# Fitting a nanobody to a Crp/Fnr regulator

A tryptophan sits on a loop of a Crp/Fnr family transcriptional regulator from Chloroflexota, among valines, glutamates and arginines. That patch is the target for the nanobody followed here. Every structure and every effect on binding below comes from computation, not measurement.

The target sequence: MQTVLECLSRAPVFEKLSDADRVELVGRASRKVHERGEVICWQGELWANVAYIVSGQAEWVMVSPEGKRQVVFNLGACEVVWGHSIFDDQPMPASLEVAQRVELLIWPREVVVPIVSRNPQAVWETGRVLVNYMRHVREVVYGFAFHPVAGRLARLLLNHYQHAEGDSAPRDLTLDQMADTIGTTRELVSRTLHRFADEGLIRVNRVELAFLDREKLETIAGGAER

The starting nanobody: EVQLVESGGGLVQPGGSLRLSCAASGFTFSDAPSAWYRQAPGKGRELVAGIQSSGKTKYADSVKGRFTISRDNAKNTLYLQMNSLRPEDTAVYYCAAHDPRKSPGDPGRIYWGQGTLVTVSS

Backbone model:
């Protein structure tokens, strides 16, 4: 497969292999086809394999205990997927799901690791791949950090001031009390309150709080509901 | 509108057996991958067994040889036969189905039942 060898010569880790080792790798692959909607690897499975996508589209998907799906990575042709279980023998943190019919080559750890290990620079490159995964996950987590605070703060305000009729109520929660109640910092509470005010959801100062768009604030609070 | 309803949980002695059922409405099990998960107190949900639309199955190592996932397409029902039960199998068991109906930009959804409690008493 000339196109496969060409793609592997440019893929992280595999680009550091000798030409002979890349040819050996291709020759020892198993070819699999998966239809749209199939699960290549299940979250919670011990999956110590490397897969190369010849064609199609796949997604790494995490599932919350509440059943929400979060796509972490989208993967297409010429991309290589490393099962986390290869490195630590722990269950996969995410499912690999088929978005568009996939043809892939797959190798078990027992085939890939010896070949990669003969090439010290390729071994080093596995570290760079893992760091890139970590950096991407960090950005996703950073985004969620602000959403959970905003949702919890919105719920706190709506519950605490639920009996306030009209435009305003006396403010009887300090920033520190809000932060302690929702499990965050005073600084994040302050920033989030200012963002709510800038977006026209509330008006707030040291002495009063008023809801300007209760419906929108309820929507934000619903996203953090536990 | 999809509903998944589990049944068959209960209290059982170590070494006993249970059969869990998951009836679907608004969804056809043969169309998409489906699975049984379980959640013990204080732990995340873990895969117990999965079945592809093709019928291929996978099992967690801790249940392999003791549990069998299957489905009856005529009854649109997913099953988990649990044999040689151990106290470690005590958990809430959830039926799950992957809805692959996606548009561009739509991540899709996993549907869950409400769960059925299995208790393996000492």
């Amino acid at each position: 497969m000339q196109t496969v060898l060409e793609c592997l010569s440019r893929a992280p880790v595999f680009e550091k292999l000798s030409d002979a080792d890349r040819v050996e790798l291709v020759g020892r692959a198993s070819r699999k086809v998966h239809e749209r909607g199939e699960v290549i690897c299940w979250q919670g499975e011990l999956w110590a394999n490397v897969a190369y996508i010849v064609s199609g589209q796949a997604e790494w998907v995490m599932v919350s205990p509440e059943g929400k799906r979060q796509v972490v990575f989208n993967l297409g042709a010429c991309e290589v997927v490393w099962g986390h279980s290869i490195f630590d023998d722990q269950p996969m943190p995410a499912s690999l799901e088929v978005a568009q019919r996939v043809e892939l080559l797959i190798w078990p750890r027992e085939v890939v690791v010896p070949i990669v290990s003969r090439n010290p620079q390729a071994v080093w490159e596995t570290g760079r791949v893992l760091v890139n995964y970590m950096r991407h996950v960090r950005e996703v987590v950073y985004g969620f950090a602000f959403h959970p605070v905003a949702g919890r703060l919105a719920r706190l305000l709506l519950n605490h001031y639920q009996h306030a009729e009209g435009d305003s109520a006396p403010r009887d929660l300090t920033l520190d009390q809000m932060a302690d109640t929702i499990g965050t910092t005073r600084e994040l509470v302050s920033r989030t309150l200012h963002r709510f005010a800038d977006e026209g959801l509330i008006r707030v100062n040291r002495v009063e709080l008023a809801f300007l768009d209760r419906e929108k604030l309820e929507t934000i609070a619903g996203g953090a509901e536990r | 509108e999809v509903q998944l309803v589990e049944s068959g949980g209960g209290l059982v002695q170590p070494g006993g057996s249970l059969r869990l059922s998951c009836a679907a409405s608004g969804f056809t099990f043969s169309d998409a991958p489906s699975a049984w998960y379980r959640q013990a107190p204080g732990k995340g949900r873990e895969l117990v067994a999965g079945i592809q639309s093709s019928g291929k199955t996978k099992y967690a190592d801790s249940v392999k040889g003791r549990f069998t996932i299957s489905r009856d397409n005529a009854k649109n029902t997913l099953y988990l036969q649990m044999n040689s039960l151990r106290p470690e199998d005590t958990a809430v068991y959830y039926c799950a189905a992957h809805d692959p109906r996606k548009s561009p930009g739509d991540p899709g959804r996993i549907y869950w039942g409400q769960g059925t409690l299995v208790t393996v008493s000492s």

Residues are numbered sequentially along each chain, not by an antibody scheme. Each mutant is built from the best design so far and compared with it.

## The binder face around target W42

What happens when the binder takes A35W and Q52K together? The mutant ranks far worse. Originally, A35 in CDR1 rests against target W42, and Q52 in CDR2 hydrogen-bonds to the backbone of target V39. The mutant has no reliable docking arrangement. Tryptophan may be too bulky for alanine's space, but either mutation could be responsible.

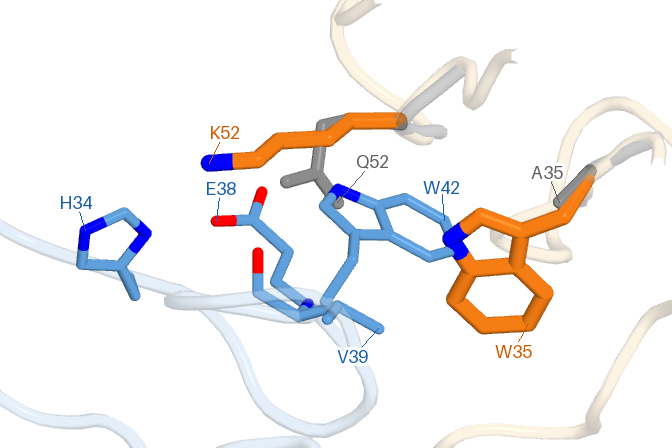
Q52K and A35W laid onto the earlier pose, with old side chains gray, new ones orange, and target H34, E38, V39 and W42 blue. Each close-up shows one of several predicted models, with close polar atoms joined by dashes; the text follows the consensus of the predictions, so the two can differ.

How does P33L, also in CDR1, fare? It is predicted to bind worse. The proline lies against target G37, E38, V39 and W42, whereas with leucine the binder's placement becomes uncertain. A longer, branched side chain may crowd this target loop.

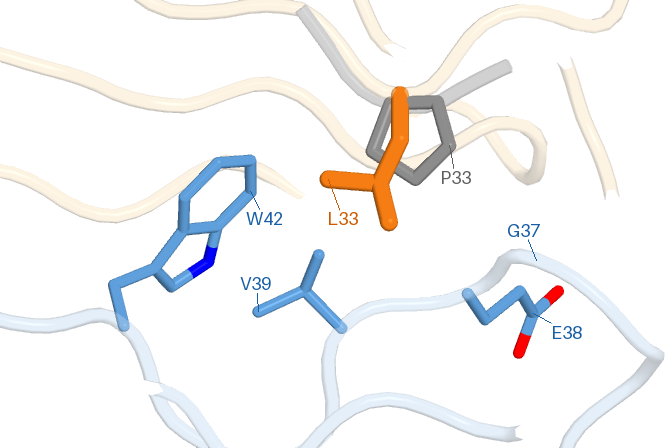
P33L overlaid on the earlier pose beside target G37, E38, V39 and W42.

What about A35K with I110P in CDR3? The pair is predicted to be highly damaging. Binder A35 and I110 make nonpolar contacts with target W42 and V63, respectively, and no convincing complex emerges once they change. Burying a lysine's charge could be costly, as could restricting the backbone with proline.

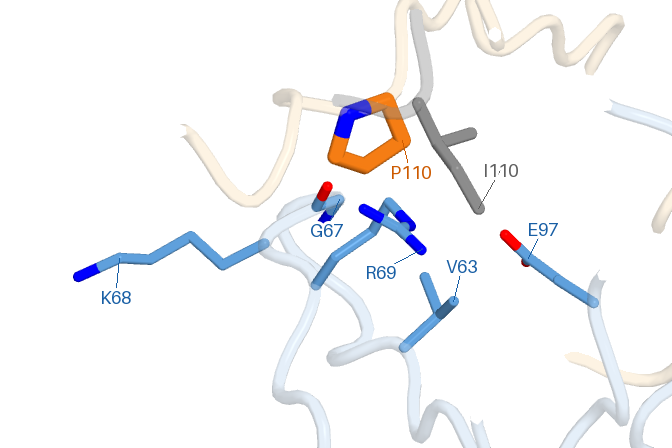
I110P placed on the earlier pose near target V63, G67 and R69.

Does G50K in CDR2, paired with I110T, change the ranking? It scores far below the starting design. Binder G50 only grazes target W42, while I110 leans on target V63, and the mutant cannot be placed with confidence. Lysine may not fit, and threonine offers less nonpolar surface, but their effects cannot be separated.

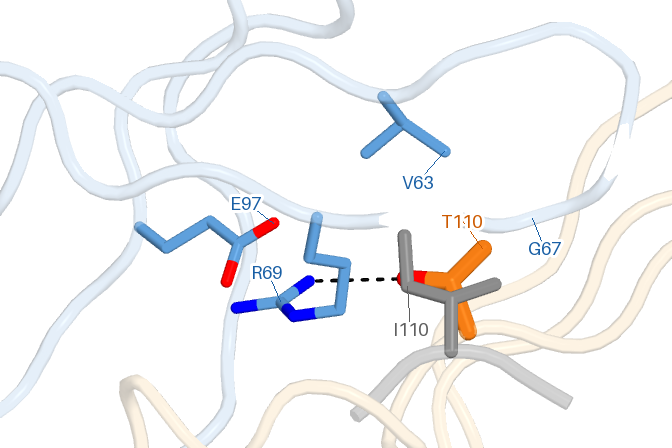
I110T with target V63, G67, R69 and E97.

What does I51L do in CDR2? It ranks worse. The isoleucine has only a glancing contact with target W42, yet exchanging it for its isomer leaves the docking unresolved. The contacts do not explain this.

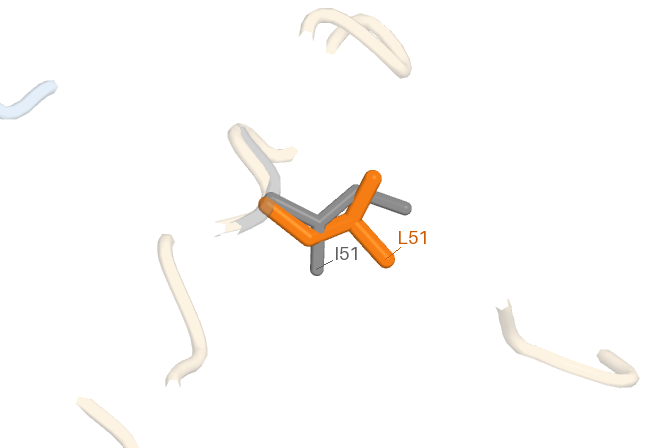
I51L laid onto the earlier pose, with no target residue near enough to draw.

And G50H on its own? This mutant is predicted to bind far worse. A ring replaces the glycine at the edge of target W42, and no dependable pose remains. This isolated change suggests that binder position 50 has little room for a side chain. The starting design stays in place.

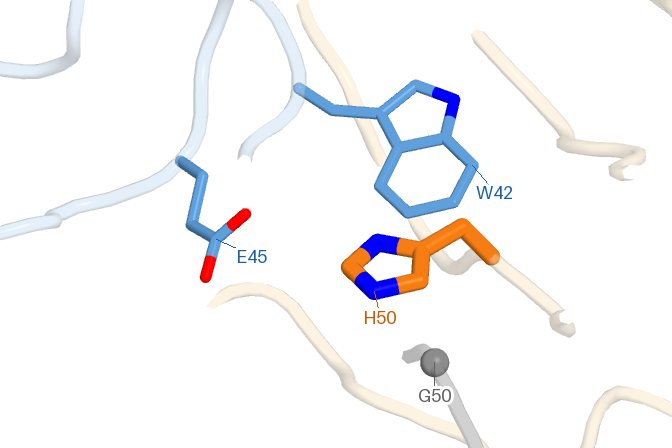
G50H beside target W42 and E45.

## CDR3, CDR1 and the target surface from G37 to R69

How does the binder respond to I110F? It scores far above the start, and the mutation is carried forward. Isoleucine touches target V63, while phenylalanine also reaches target G67 and R69. Nearby, binder W112 gains hydrogen bonds to the backbone of target S64 and P65. The broad ring probably covers these strand residues better and helps its neighbor settle.

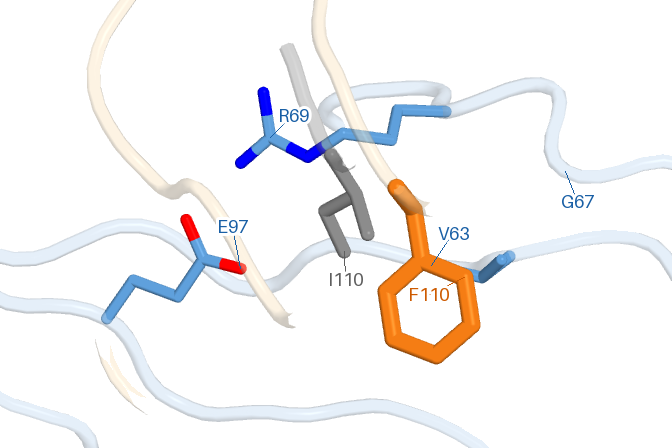
I110F with target V63, G67, R69 and E97.

What comes of P33A? It is predicted to be helpful and joins the best design so far. Alanine keeps proline's contact with target W42 but gives up those with G37 and V39, while the backbone of binder G108 gains a hydrogen bond to target R69. Taken with the leucine result, this suggests that a small side chain lets the binder seat more comfortably.

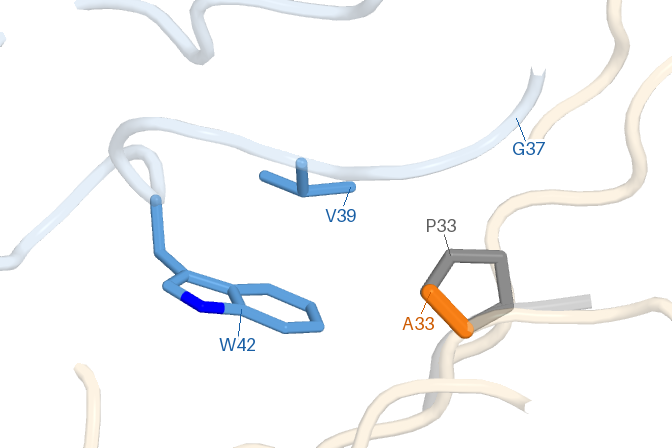
P33A next to target G37, V39 and W42.

Where does R109Y in CDR3 land? It ranks far worse. Tyrosine presses against target R69, which the arginine only brushes, but the whole binder shifts. Binder P100 gains a backbone hydrogen bond to target R36, and binder P104 meets target E59 and A99. Meanwhile, binder K58 loses its hydrogen bond to the target I40 backbone, and binder H98 leaves target V39 and W42. The new contacts apparently cannot make up for those lost around the tryptophan.

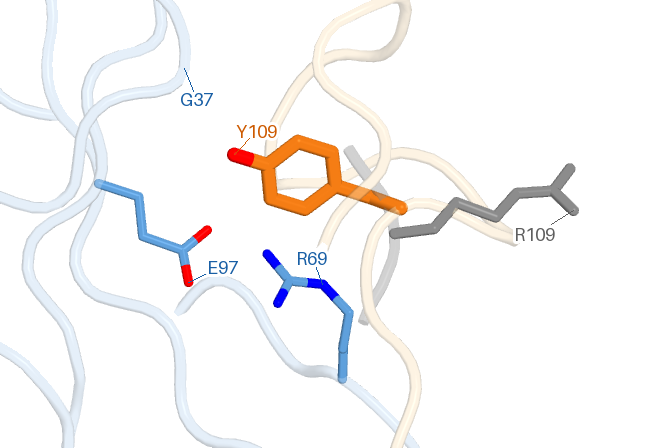
R109Y with target G37, R69 and E97.

## The CDRs along the target loop from R36 to W42

What is the effect of S54N in CDR2 with D99L in CDR3? The pair is predicted to be advantageous, and both are kept. Serine has no lasting target contact, whereas the longer asparagine hydrogen-bonds to target E38, a natural partner for its amide. Binder position 99 makes no consistent contact before or after, and binder R101 now sits near the like-charged target R69. The new bond is a plausible explanation, but removing the aspartate's charge could also matter.

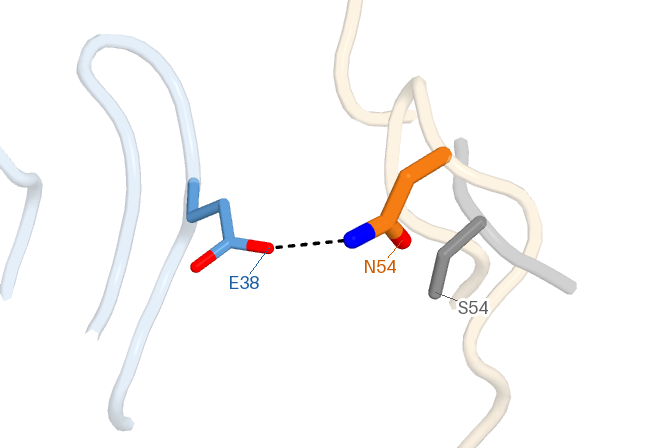
S54N beside target E38.

What if G50L and N54R come together in CDR2? The mutant scores far below the best design so far. It replaces both the glycine skirting target W42 and the asparagine bonded to target E38, and yields no trustworthy pose. Crowding at position 50 would fit the lysine and histidine results, though this pair alone cannot establish it.

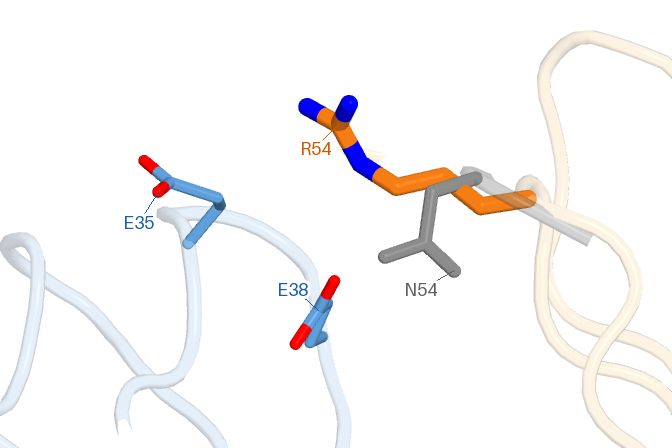
N54R with target E35 and E38.

How about N54R with P100Q in CDR3? This combination is predicted to be tolerated, ranking about the same, and is not adopted. Arginine lies against target E35 instead of bonding to E38. Proline's packing on target R36 and G37 dwindles to glutamine's faint touch on R36, and binder R101 loses its backbone hydrogen bond there. Gains and losses may cancel, but the result makes G50L the likelier cause of the previous drop.

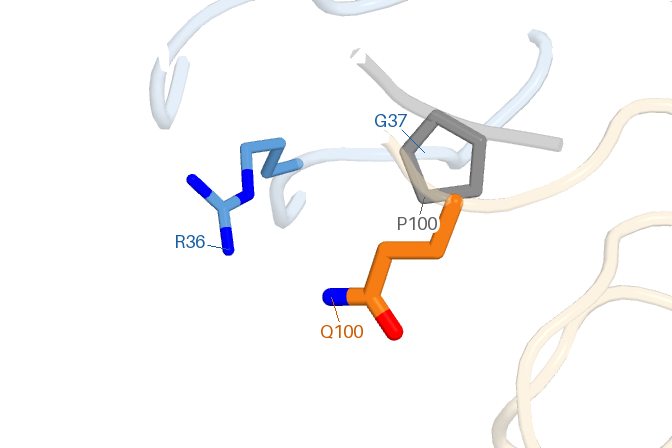
P100Q near target R36 and G37.

Back in CDR1, what does A33S do? It is predicted to be harmful. Serine still touches target W42, and binder Q52 even gains packing against target V39, so lost contacts are no explanation. A hydroxyl may simply suit the aromatic surface less than alanine's methyl group does.

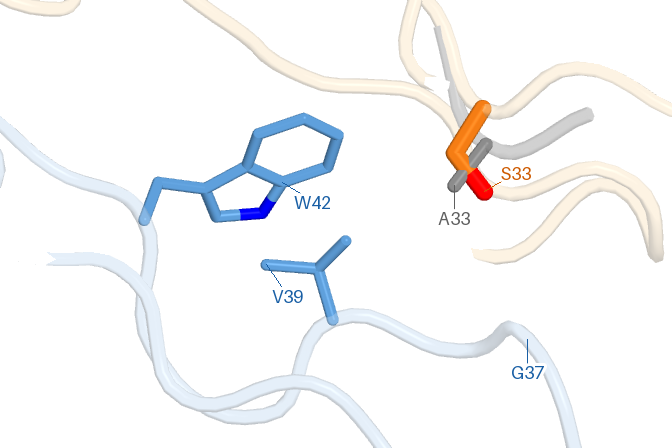
A33S with target G37, V39 and W42.

How do R101W and K102Q in CDR3 compare? Together they rank worse. Tryptophan keeps the backbone hydrogen bond to target R36 and ends the like-charge encounter with target R69, but forfeits arginine's salt bridge to target E59. Binder position 102 scarcely reaches R36 either way. The salt bridge may outweigh the repulsion, although neither mutation is tested alone.

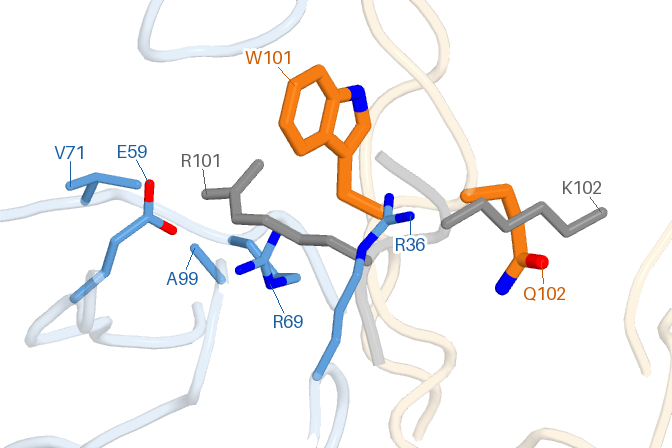
R101W and K102Q with target R36, E59 and R69.

## The whole interface

The overall best design carries P33A, S54N, D99L and I110F. It ranks far better than the start, and its interface is predicted with confidence.

Its sequence: EVQLVESGGGLVQPGGSLRLSCAASGFTFSDAASAWYRQAPGKGRELVAGIQSNGKTKYADSVKGRFTISRDNAKNTLYLQMNSLRPEDTAVYYCAAHLPRKSPGDPGRFYWGQGTLVTVSS

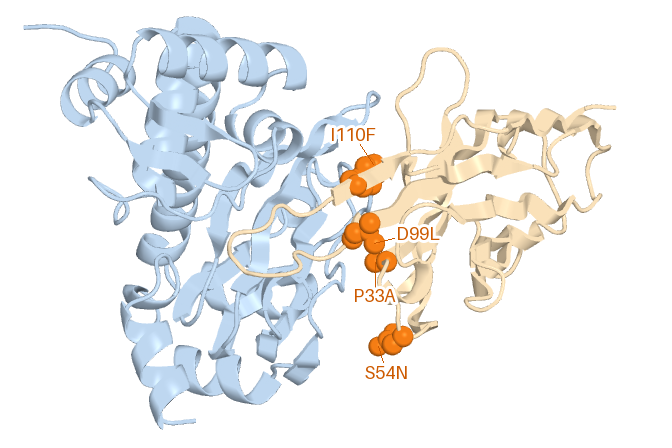
The final complex, with the target pale blue, the binder pale orange and side chains that differ from the start as orange spheres.

The predictions favor a close fit around target W42, made by binder A33, A35, L47 and H98. Position 33 does best small and nonpolar, and every mutant that enlarges A35 or G50 ranks far worse. Against target V63, they favor an aromatic ring at binder position 110, with W112 bonding to the neighboring target backbone.

Around these nonpolar patches, the favored design offers polar partners to the target's glutamates: binder N54 to E38, K58 to E45, H98 to E97 and R101 to E59. Binder Y37, Q52 and K58 also hydrogen-bond to the backbone of the tryptophan's loop. The predictions argue against adding bulk near W42, stripping the positive charges from binder positions 101 and 102 together, or gaining peripheral contacts at the expense of that central loop.